Researcher: The target is a bacterial YlxR domain-containing protein: MANKKIPMRQCVGCRELKPKKDMIRVIKTAAEDEASSQIVLDATGRKNGRGAYVCPNSECLRAAIKNKGLERSLKMPIPKEVYDTLTKEMEKFETR

The starting minibinder is: PDAIERILREAGLSGNARRRVRRTLERNAHLLRSAEARRMFARYIDYFRREGYSDEEKAQSLFLLISFIRRNQ

Predicted complex (target, then binder):
Amino acid sequence: MANKKIPMRQCVGCRELKPKKDMIRVIKTAAEDEASSQIVLDATGRKNGRGAYVCPNSECLRAAIKNKGLERSLKMPIPKEVYDTLTKEMEKFETR
Amino acid sequence: PDAIERILREAGLSGNARRRVRRTLERNAHLLRSAEARRMFARYIDYFRREGYSDEEKAQSLFLLISFIRRNQ
């Protein structure tokens, strides 16, 4: 098999395998102070932290929230307010 | 301190996780003067208390909520 040079990841929302560069990470940031960690969208792939991949659209983010995929990937319950923030950030991505 | 002890009790935290969350809430006690913040804690604790999360999972989630409130107030 020819070596594939395109890293692939599964979207936690739609569960389809896609090129890593075409996806957004949802990551829990590393922090020295326990109350300084956040869950954010990372389009660059350069932020440090545990993460999950999601297609860059609101439908896949909503599916990942509904199916508990983000909670499983990050291994913790996630407050609704944090989900609301992520949803607003994804909407900005869709509109630029 | 009354609000902090209520949060710890209602979340069902024990042991080291309880001590860590108590310490973090004490350092951020000013956030609990907001009625909105207190309502966020109550709603969130009610949701995760019924789901059977471990002490550490509860603590991490409460740290995340404290972080969110601090950044948005």
């Amino acid at each position: 098999m020819a070596n594939k040079k395109i890293p692939m990841r599964q979207c936690v929302g739609c569960r389809e395998l896609k090129p890593k560069k075409d996806m957004i990470r949802v990551i829990k940031t590393a922090a020295e102070d326990e109350a300084s960690s956040q869950i954010v969208l990372d389009a660059t792939g350069r932020k440090n932290g545990r993460g999950a991949y999601v297609c860059p659209n609101s439908e896949c983010l909503r599916a990942a929230i509904k199916n508990k995929g983000l909670e499983r990937s990050l291994k913790m319950p996630i407050p609704k307010e944090v989900y609301d923030t992520l949803t607003k950030e994804m909407e900005k991505f869709e509109t630029r | 301190p009354d609000a902090i002890e209520r949060i710890l009790r209602e979340a069902g935290l024990s042991g080291n996780a309880r001590r860590r969350v108590r310490r973090t809430l004490e350092r951020n006690a000013h956030l609990l003067r907001s009625a909105e913040a207190r309502r966020m804690f109550a709603r969130y604790i009610d949701y995760f208390r019924r789901e059977g999360y471990s002490d550490e999972e509860k603590a991490q989630s409460l740290f995340l909520l404290i972080s969110f409130i601090r950044r948005n107030q």

Modeller: All structures and binding effects here are computed, and would need confirming by experiment.

Researcher: If the binder took serine 67 to asparagine and phenylalanine 68 to arginine, would they be worth keeping?

Modeller: No, predicted binding declines sharply. Ser67 hydrogen-bonds to the target's backbone at Ala35 and Ser37, and Phe68 rests against the target's Glu81 and Val82. The variant cannot be placed reliably, and either mutation could be responsible. The starting design remains the parent, the best so far.

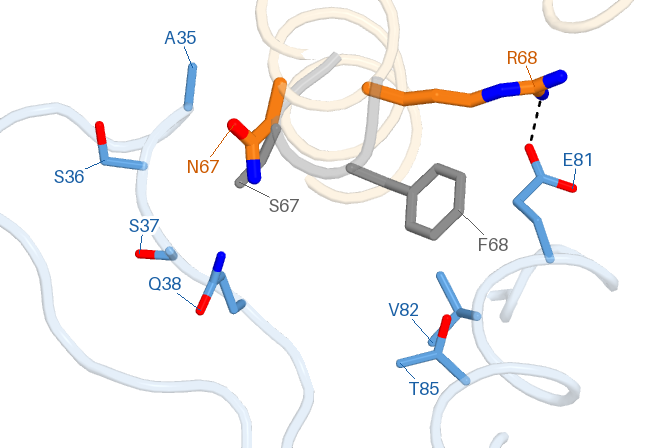
Serine 67 to asparagine and phenylalanine 68 to arginine, with old side chains gray, new ones orange, and target residues including Ala35, Ser37, Glu81 and Val82 blue. Only one of the repeated predictions is pictured each time, with dashes for its possible hydrogen bonds; the text follows the consensus of the predictions, so the two can differ.

Researcher: Can I order arginine 43 to alanine with arginine 71 to lysine without losing binding?

Modeller: Yes, binding is expected to hold steady, though the parent stays. Ala43 gives up a salt bridge to the target's Glu81, while Lys71 preserves the hydrogen bond and packing with its Gln38. That salt bridge appears dispensable.

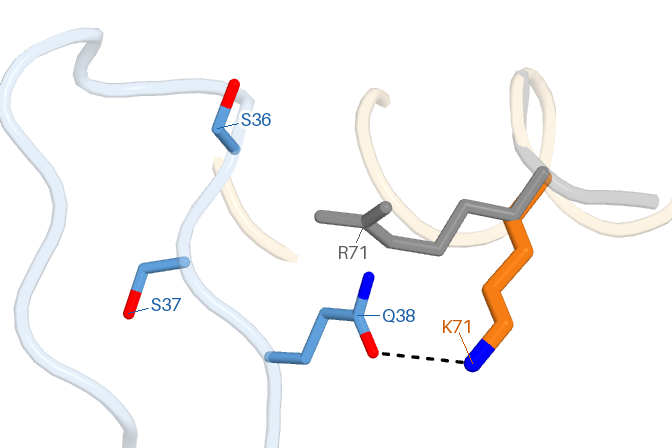
Arginine 71 to lysine, beside the target's Ser36, Ser37 and Gln38.

Researcher: How's binding affected by isoleucine 66 to tyrosine?

Modeller: Hardly at all in the prediction, so it isn't kept. Both side chains touch the target's Ala35. The binder's Arg27 gains a salt bridge to target Asp33, while its Ser67 loses hold of Ala35, so gains and losses may cancel.

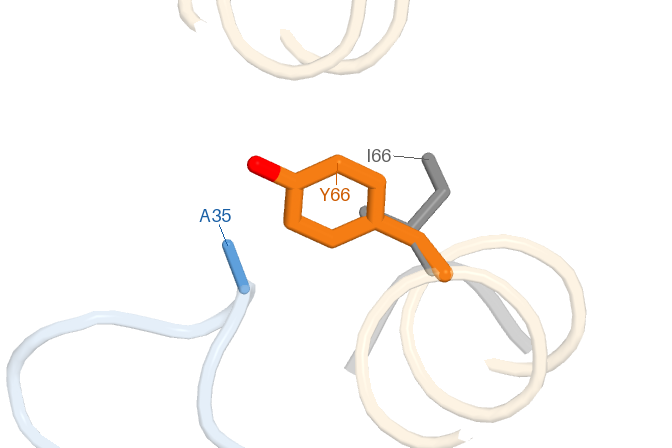
Isoleucine 66 to tyrosine, beside the target's Ala35.

Researcher: Assuming serine 61 to arginine were built, would it beat the parent?

Modeller: Probably not; it is predicted to fall far short. Ser61 sits against the target's Pro77 and hydrogen-bonds to its backbone. With arginine, no dependable bound arrangement emerges, plausibly because such a long side chain cannot fit where the chains come so close.

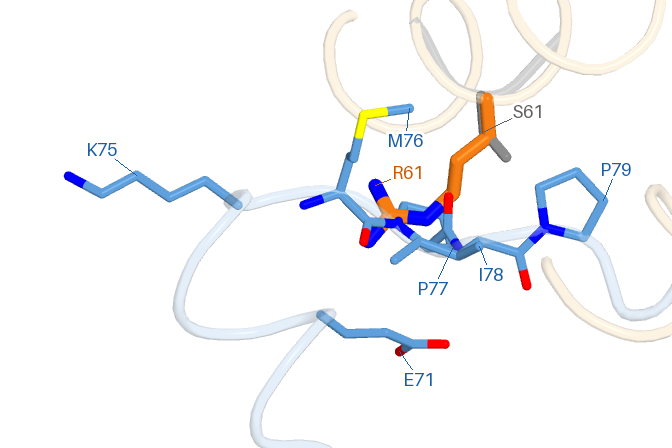
Serine 61 to arginine, overlaid on the parent's pose near the target's Met76, Pro77 and Ile78.

Researcher: Would glutamine 60 to asparagine with phenylalanine 68 to aspartate bind weaker or stronger?

Modeller: Much weaker, as modelled. Asn60 still touches the target's Met76 but loses the hydrogen bond to its Lys28. Asp68 keeps contact with target Val82 and bonds to Thr85, but no longer lies against Glu81. Replacing an aromatic ring with a negative charge near that glutamate may hurt, though this round doesn't separate the mutations.

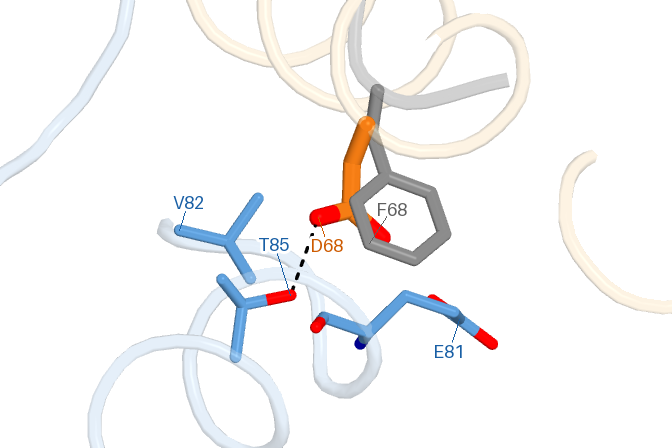
Phenylalanine 68 to aspartate, near the target's Glu81, Val82 and Thr85.

Researcher: Would asparagine 28 to isoleucine with serine 67 to tryptophan be worth adopting?

Modeller: No, computed binding drops steeply. In the binder's second helix, Ile28 loses a glancing contact with target Ala35. Trp67 leans on the target's Ser36 and Gln38, without serine's backbone hydrogen bonds. That target loop probably suits a small hydroxyl better than a bulky ring, but both mutations may contribute.

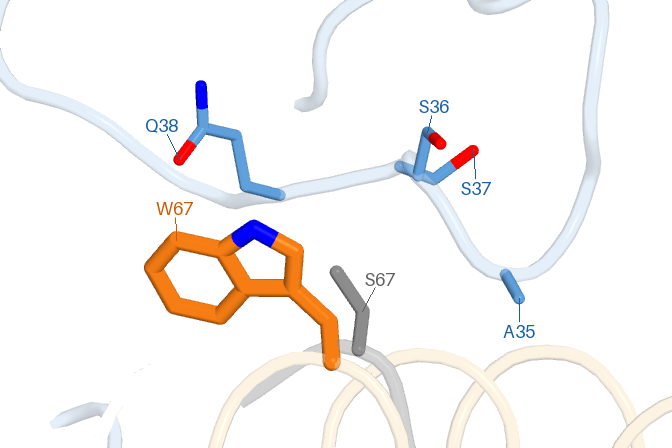
Serine 67 to tryptophan, along the target's Ala35 to Gln38.

Researcher: Can I order phenylalanine 48 to histidine without worrying about binding?

Modeller: Yes, predicted binding improves greatly, and this becomes the parent. In the binder's third helix, His48 retains the packing against target Pro77 and adds a hydrogen bond to the backbone of Ile78. A ring with polar nitrogens can do both jobs, which may explain the gain, even as the binder's Tyr44 loses its contacts with those residues.

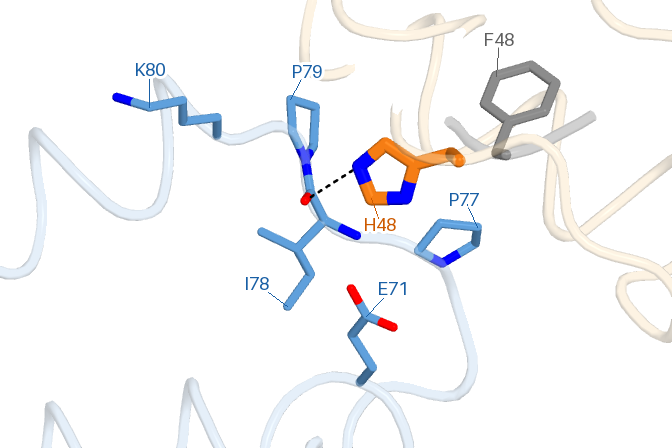
Phenylalanine 48 to histidine, by the target's Pro77, Ile78 and Pro79.

Researcher: How's binding affected by glutamate 26 to arginine with phenylalanine 63 to leucine?

Modeller: It isn't, really, in the model, so the parent stands. Binder position 26 has no lasting target contact either way. Leu63 touches the target's Glu34, as phenylalanine does, and also Ala35, suggesting that an aromatic ring is optional here.

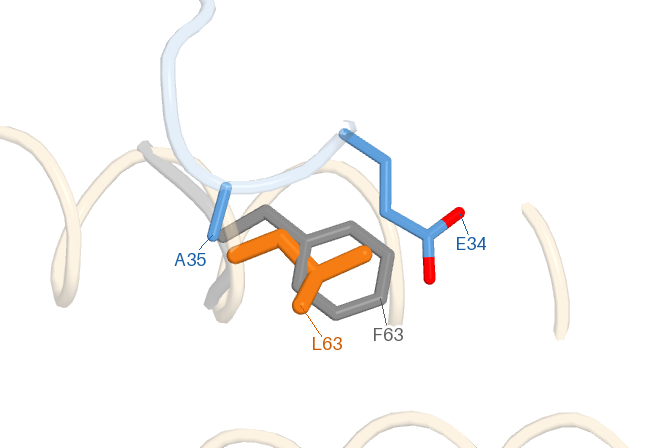
Phenylalanine 63 to leucine, next to the target's Glu34 and Ala35.

Researcher: If leucine 64 to threonine were built, would it beat the parent?

Modeller: Probably not; they are predicted to be even, and leucine stays. Leu64 spans the target's Ser37, Gln38, Ile39, Met76 and Pro79, whereas the smaller threonine keeps only Ile39 and Met76. The contacts don't explain why that costs so little.

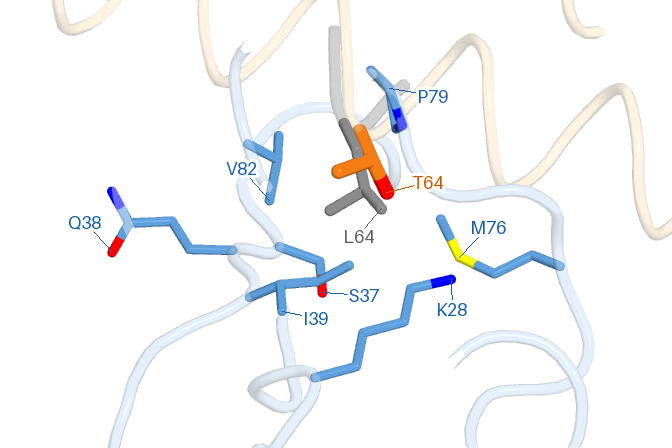
Leucine 64 to threonine, among the target's Gln38, Ile39, Met76 and Pro79.

Researcher: Would histidine 48 to valine bind weaker than the parent, or stronger?

Modeller: Weaker, by the prediction. Val48 still meets the target's Pro77, but its side chain cannot hydrogen-bond to the Ile78 backbone. Neither can phenylalanine's, which supports the idea that histidine's polarity is useful here.

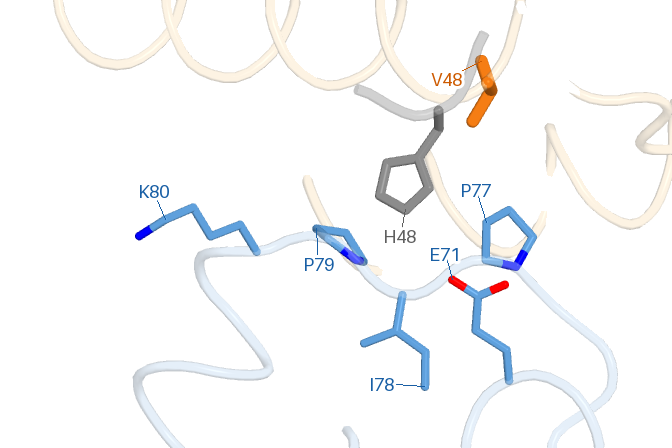
Histidine 48 to valine, by the target's Pro77 and Ile78.

Researcher: If phenylalanine 63 to valine were adopted, would it be worth keeping?

Modeller: No, modelled binding declines a great deal. Val63 keeps target Glu34 and adds Ala35, just as leucine does, so those contacts don't explain it. Valine is shorter and branches next to the backbone, which may suit the binder's fourth helix less well than leucine or phenylalanine.

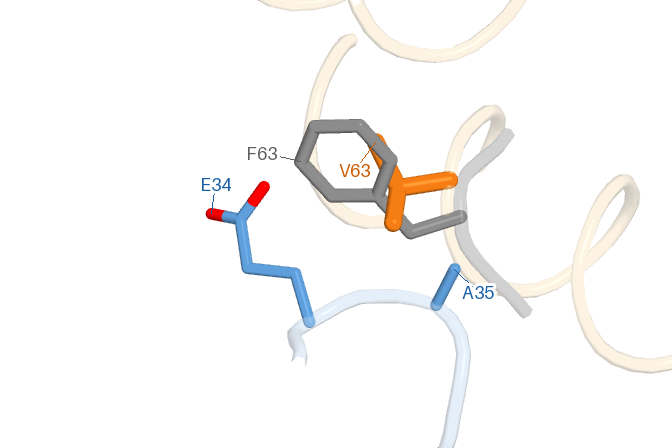
Phenylalanine 63 to valine, next to the target's Glu34 and Ala35.

Researcher: Can I order glutamate 57 to isoleucine without risking binding?

Modeller: No, a large drop is predicted. Glu57, in the fourth helix, lies against the target's Lys75 and Met76; isoleucine touches Met76 and Pro77 instead. The binder's Tyr53 and Gln60 also lose contact with Met76. A negative charge near that lysine may help, although no salt bridge is modelled.

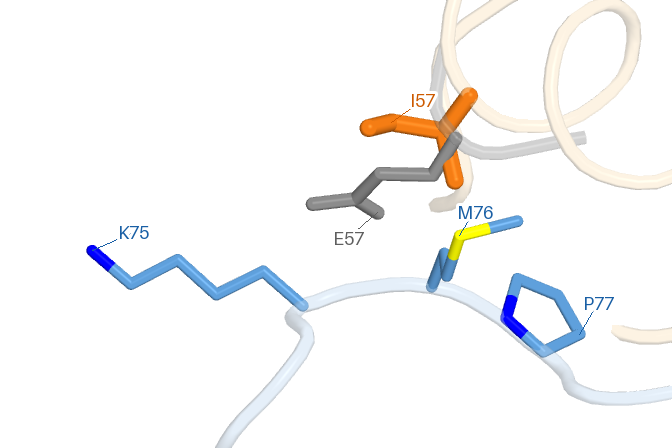
Glutamate 57 to isoleucine, near the target's Lys75, Met76 and Pro77.

Researcher: How's binding affected by asparagine 28 to aspartate with arginine 43 to proline?

Modeller: Negatively, the prediction says. The binder loses only faint contacts at those positions, Asn28's with target Ala35 and Arg43's with target Lys80 and Glu81. Since an earlier round tolerates alanine at 43, proline may be disturbing the third helix, but the aspartate could also matter.

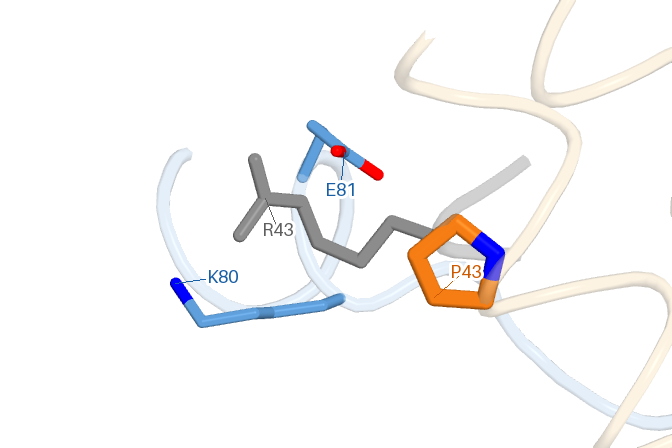
Arginine 43 to proline, near the target's Lys80 and Glu81.

Researcher: Assuming tyrosine 44 to leucine with phenylalanine 63 to leucine were built, would it beat the parent?

Modeller: Most likely, yes; computed binding improves, making this the new parent. Leu44 keeps tyrosine's contact with target Pro79, and Leu63 reaches target Ala35 as well as Glu34. The binder's Tyr47 now hydrogen-bonds to the target's Glu71 and rests on its Pro77. A smaller residue at 44 may let the third helix settle better, but that mutation never appears alone, so the credit goes to the pair.

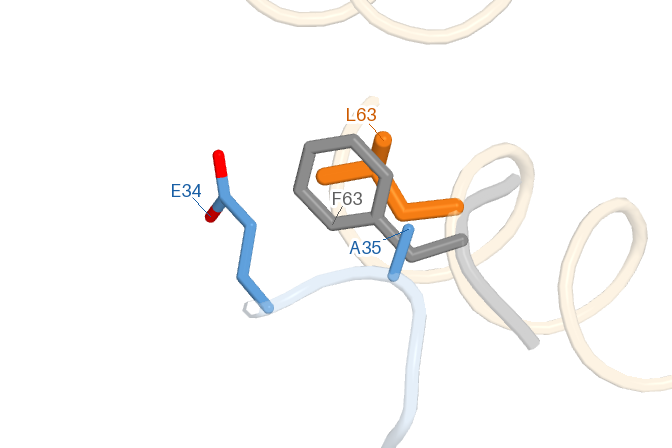
Phenylalanine 63 to leucine, with the target's Glu34 and Ala35.

Researcher: Would tyrosine 53 to arginine with arginine 71 to valine bind weaker or stronger?

Modeller: Probably neither; the predictions are roughly equal, so the parent stays. In a binder loop, Arg53 replaces a hydrogen bond to target Glu71 with a salt bridge and still touches Pro77. The binder's Val71 stays against target Gln38 but loses hydrogen bonds to it and to the Ser36 backbone. These effects may offset each other.

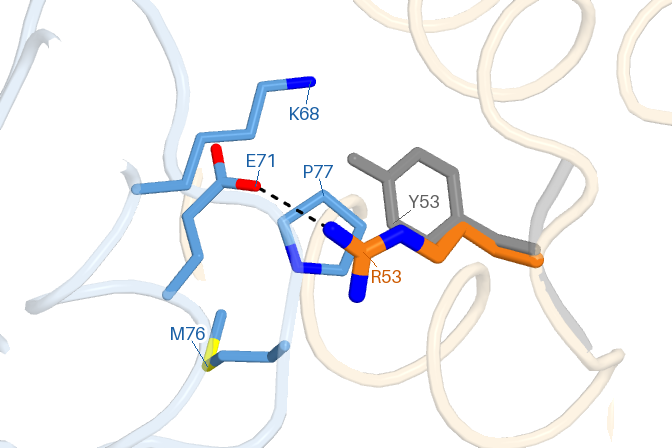
Tyrosine 53 to arginine, near the target's Glu71 and Pro77.

Researcher: Would phenylalanine 68 to serine be worth adopting?

Modeller: No, predicted binding declines. The phenylalanine ring covers Glu81 and Val82 on a target helix, which serine only grazes. This single mutation suggests that a large nonpolar surface matters here, consistent with the paired rounds that put arginine or aspartate in its place.

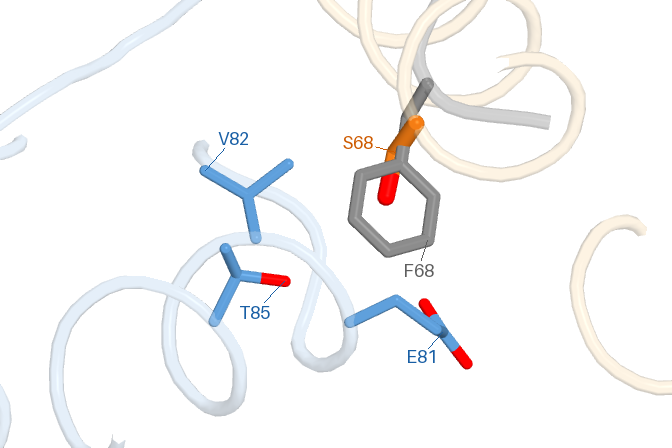
Phenylalanine 68 to serine, facing the target's Glu81, Val82 and Thr85.

Researcher: Can I order glutamine 60 to leucine without losing binding?

Modeller: Yes, modelled binding holds steady, leaving the parent unchanged. Leu60 keeps the contact with target Met76 and gives up the hydrogen bond to target Lys28. That bond may add little, or leucine's nonpolar packing may compensate.

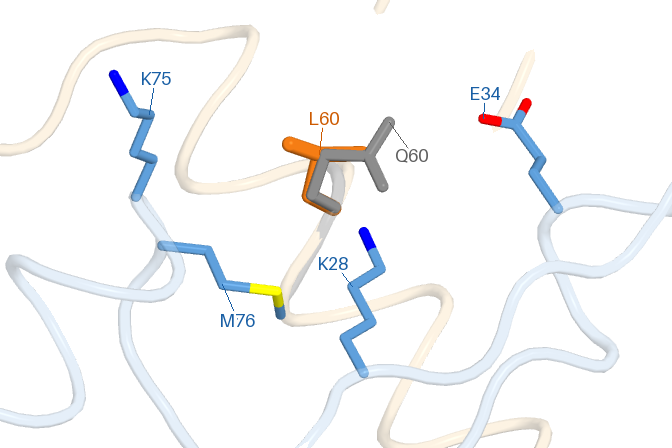
Glutamine 60 to leucine, near the target's Lys28 and Met76.

Researcher: Which design comes out best overall?

Modeller: The one carrying phenylalanine 48 to histidine, tyrosine 44 to leucine and phenylalanine 63 to leucine, predicted to bind far better than the start: PDAIERILREAGLSGNARRRVRRTLERNAHLLRSAEARRMFARLIDYHRREGYSDEEKAQSLLLLISFIRRNQ

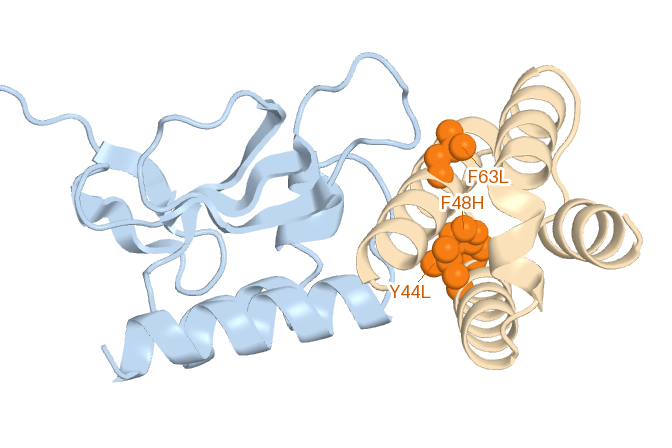
The final complex, with the target pale blue, the binder pale orange, and the mutated Leu44, His48 and Leu63 side chains as orange spheres.

Researcher: What does this target want from a binder?

Modeller: The predictions favor close packing and backbone hydrogen bonds along two target loops, around Pro77 and Ala35. At the first, they prefer histidine at binder position 48 to phenylalanine or valine, although its bond to target Ile78 is absent from the final model and may not be the whole explanation. They also favor a small serine at 61 and glutamate at 57. At the second loop, they favor the binder's Ser67, on evidence from paired mutations, and leucine or phenylalanine at 63, with leucines at 44 and 63 together faring best. The binder's Phe68 supplies a broad ring against the target's helix.

Binder positions 53, 60, 64, 66 and 71 appear more tolerant. The predictions argue against arginine at 61, isoleucine at 57, valine at 63 and serine at 68. Less certainly, they discourage charge at 68, larger residues at 67 and proline within the third helix.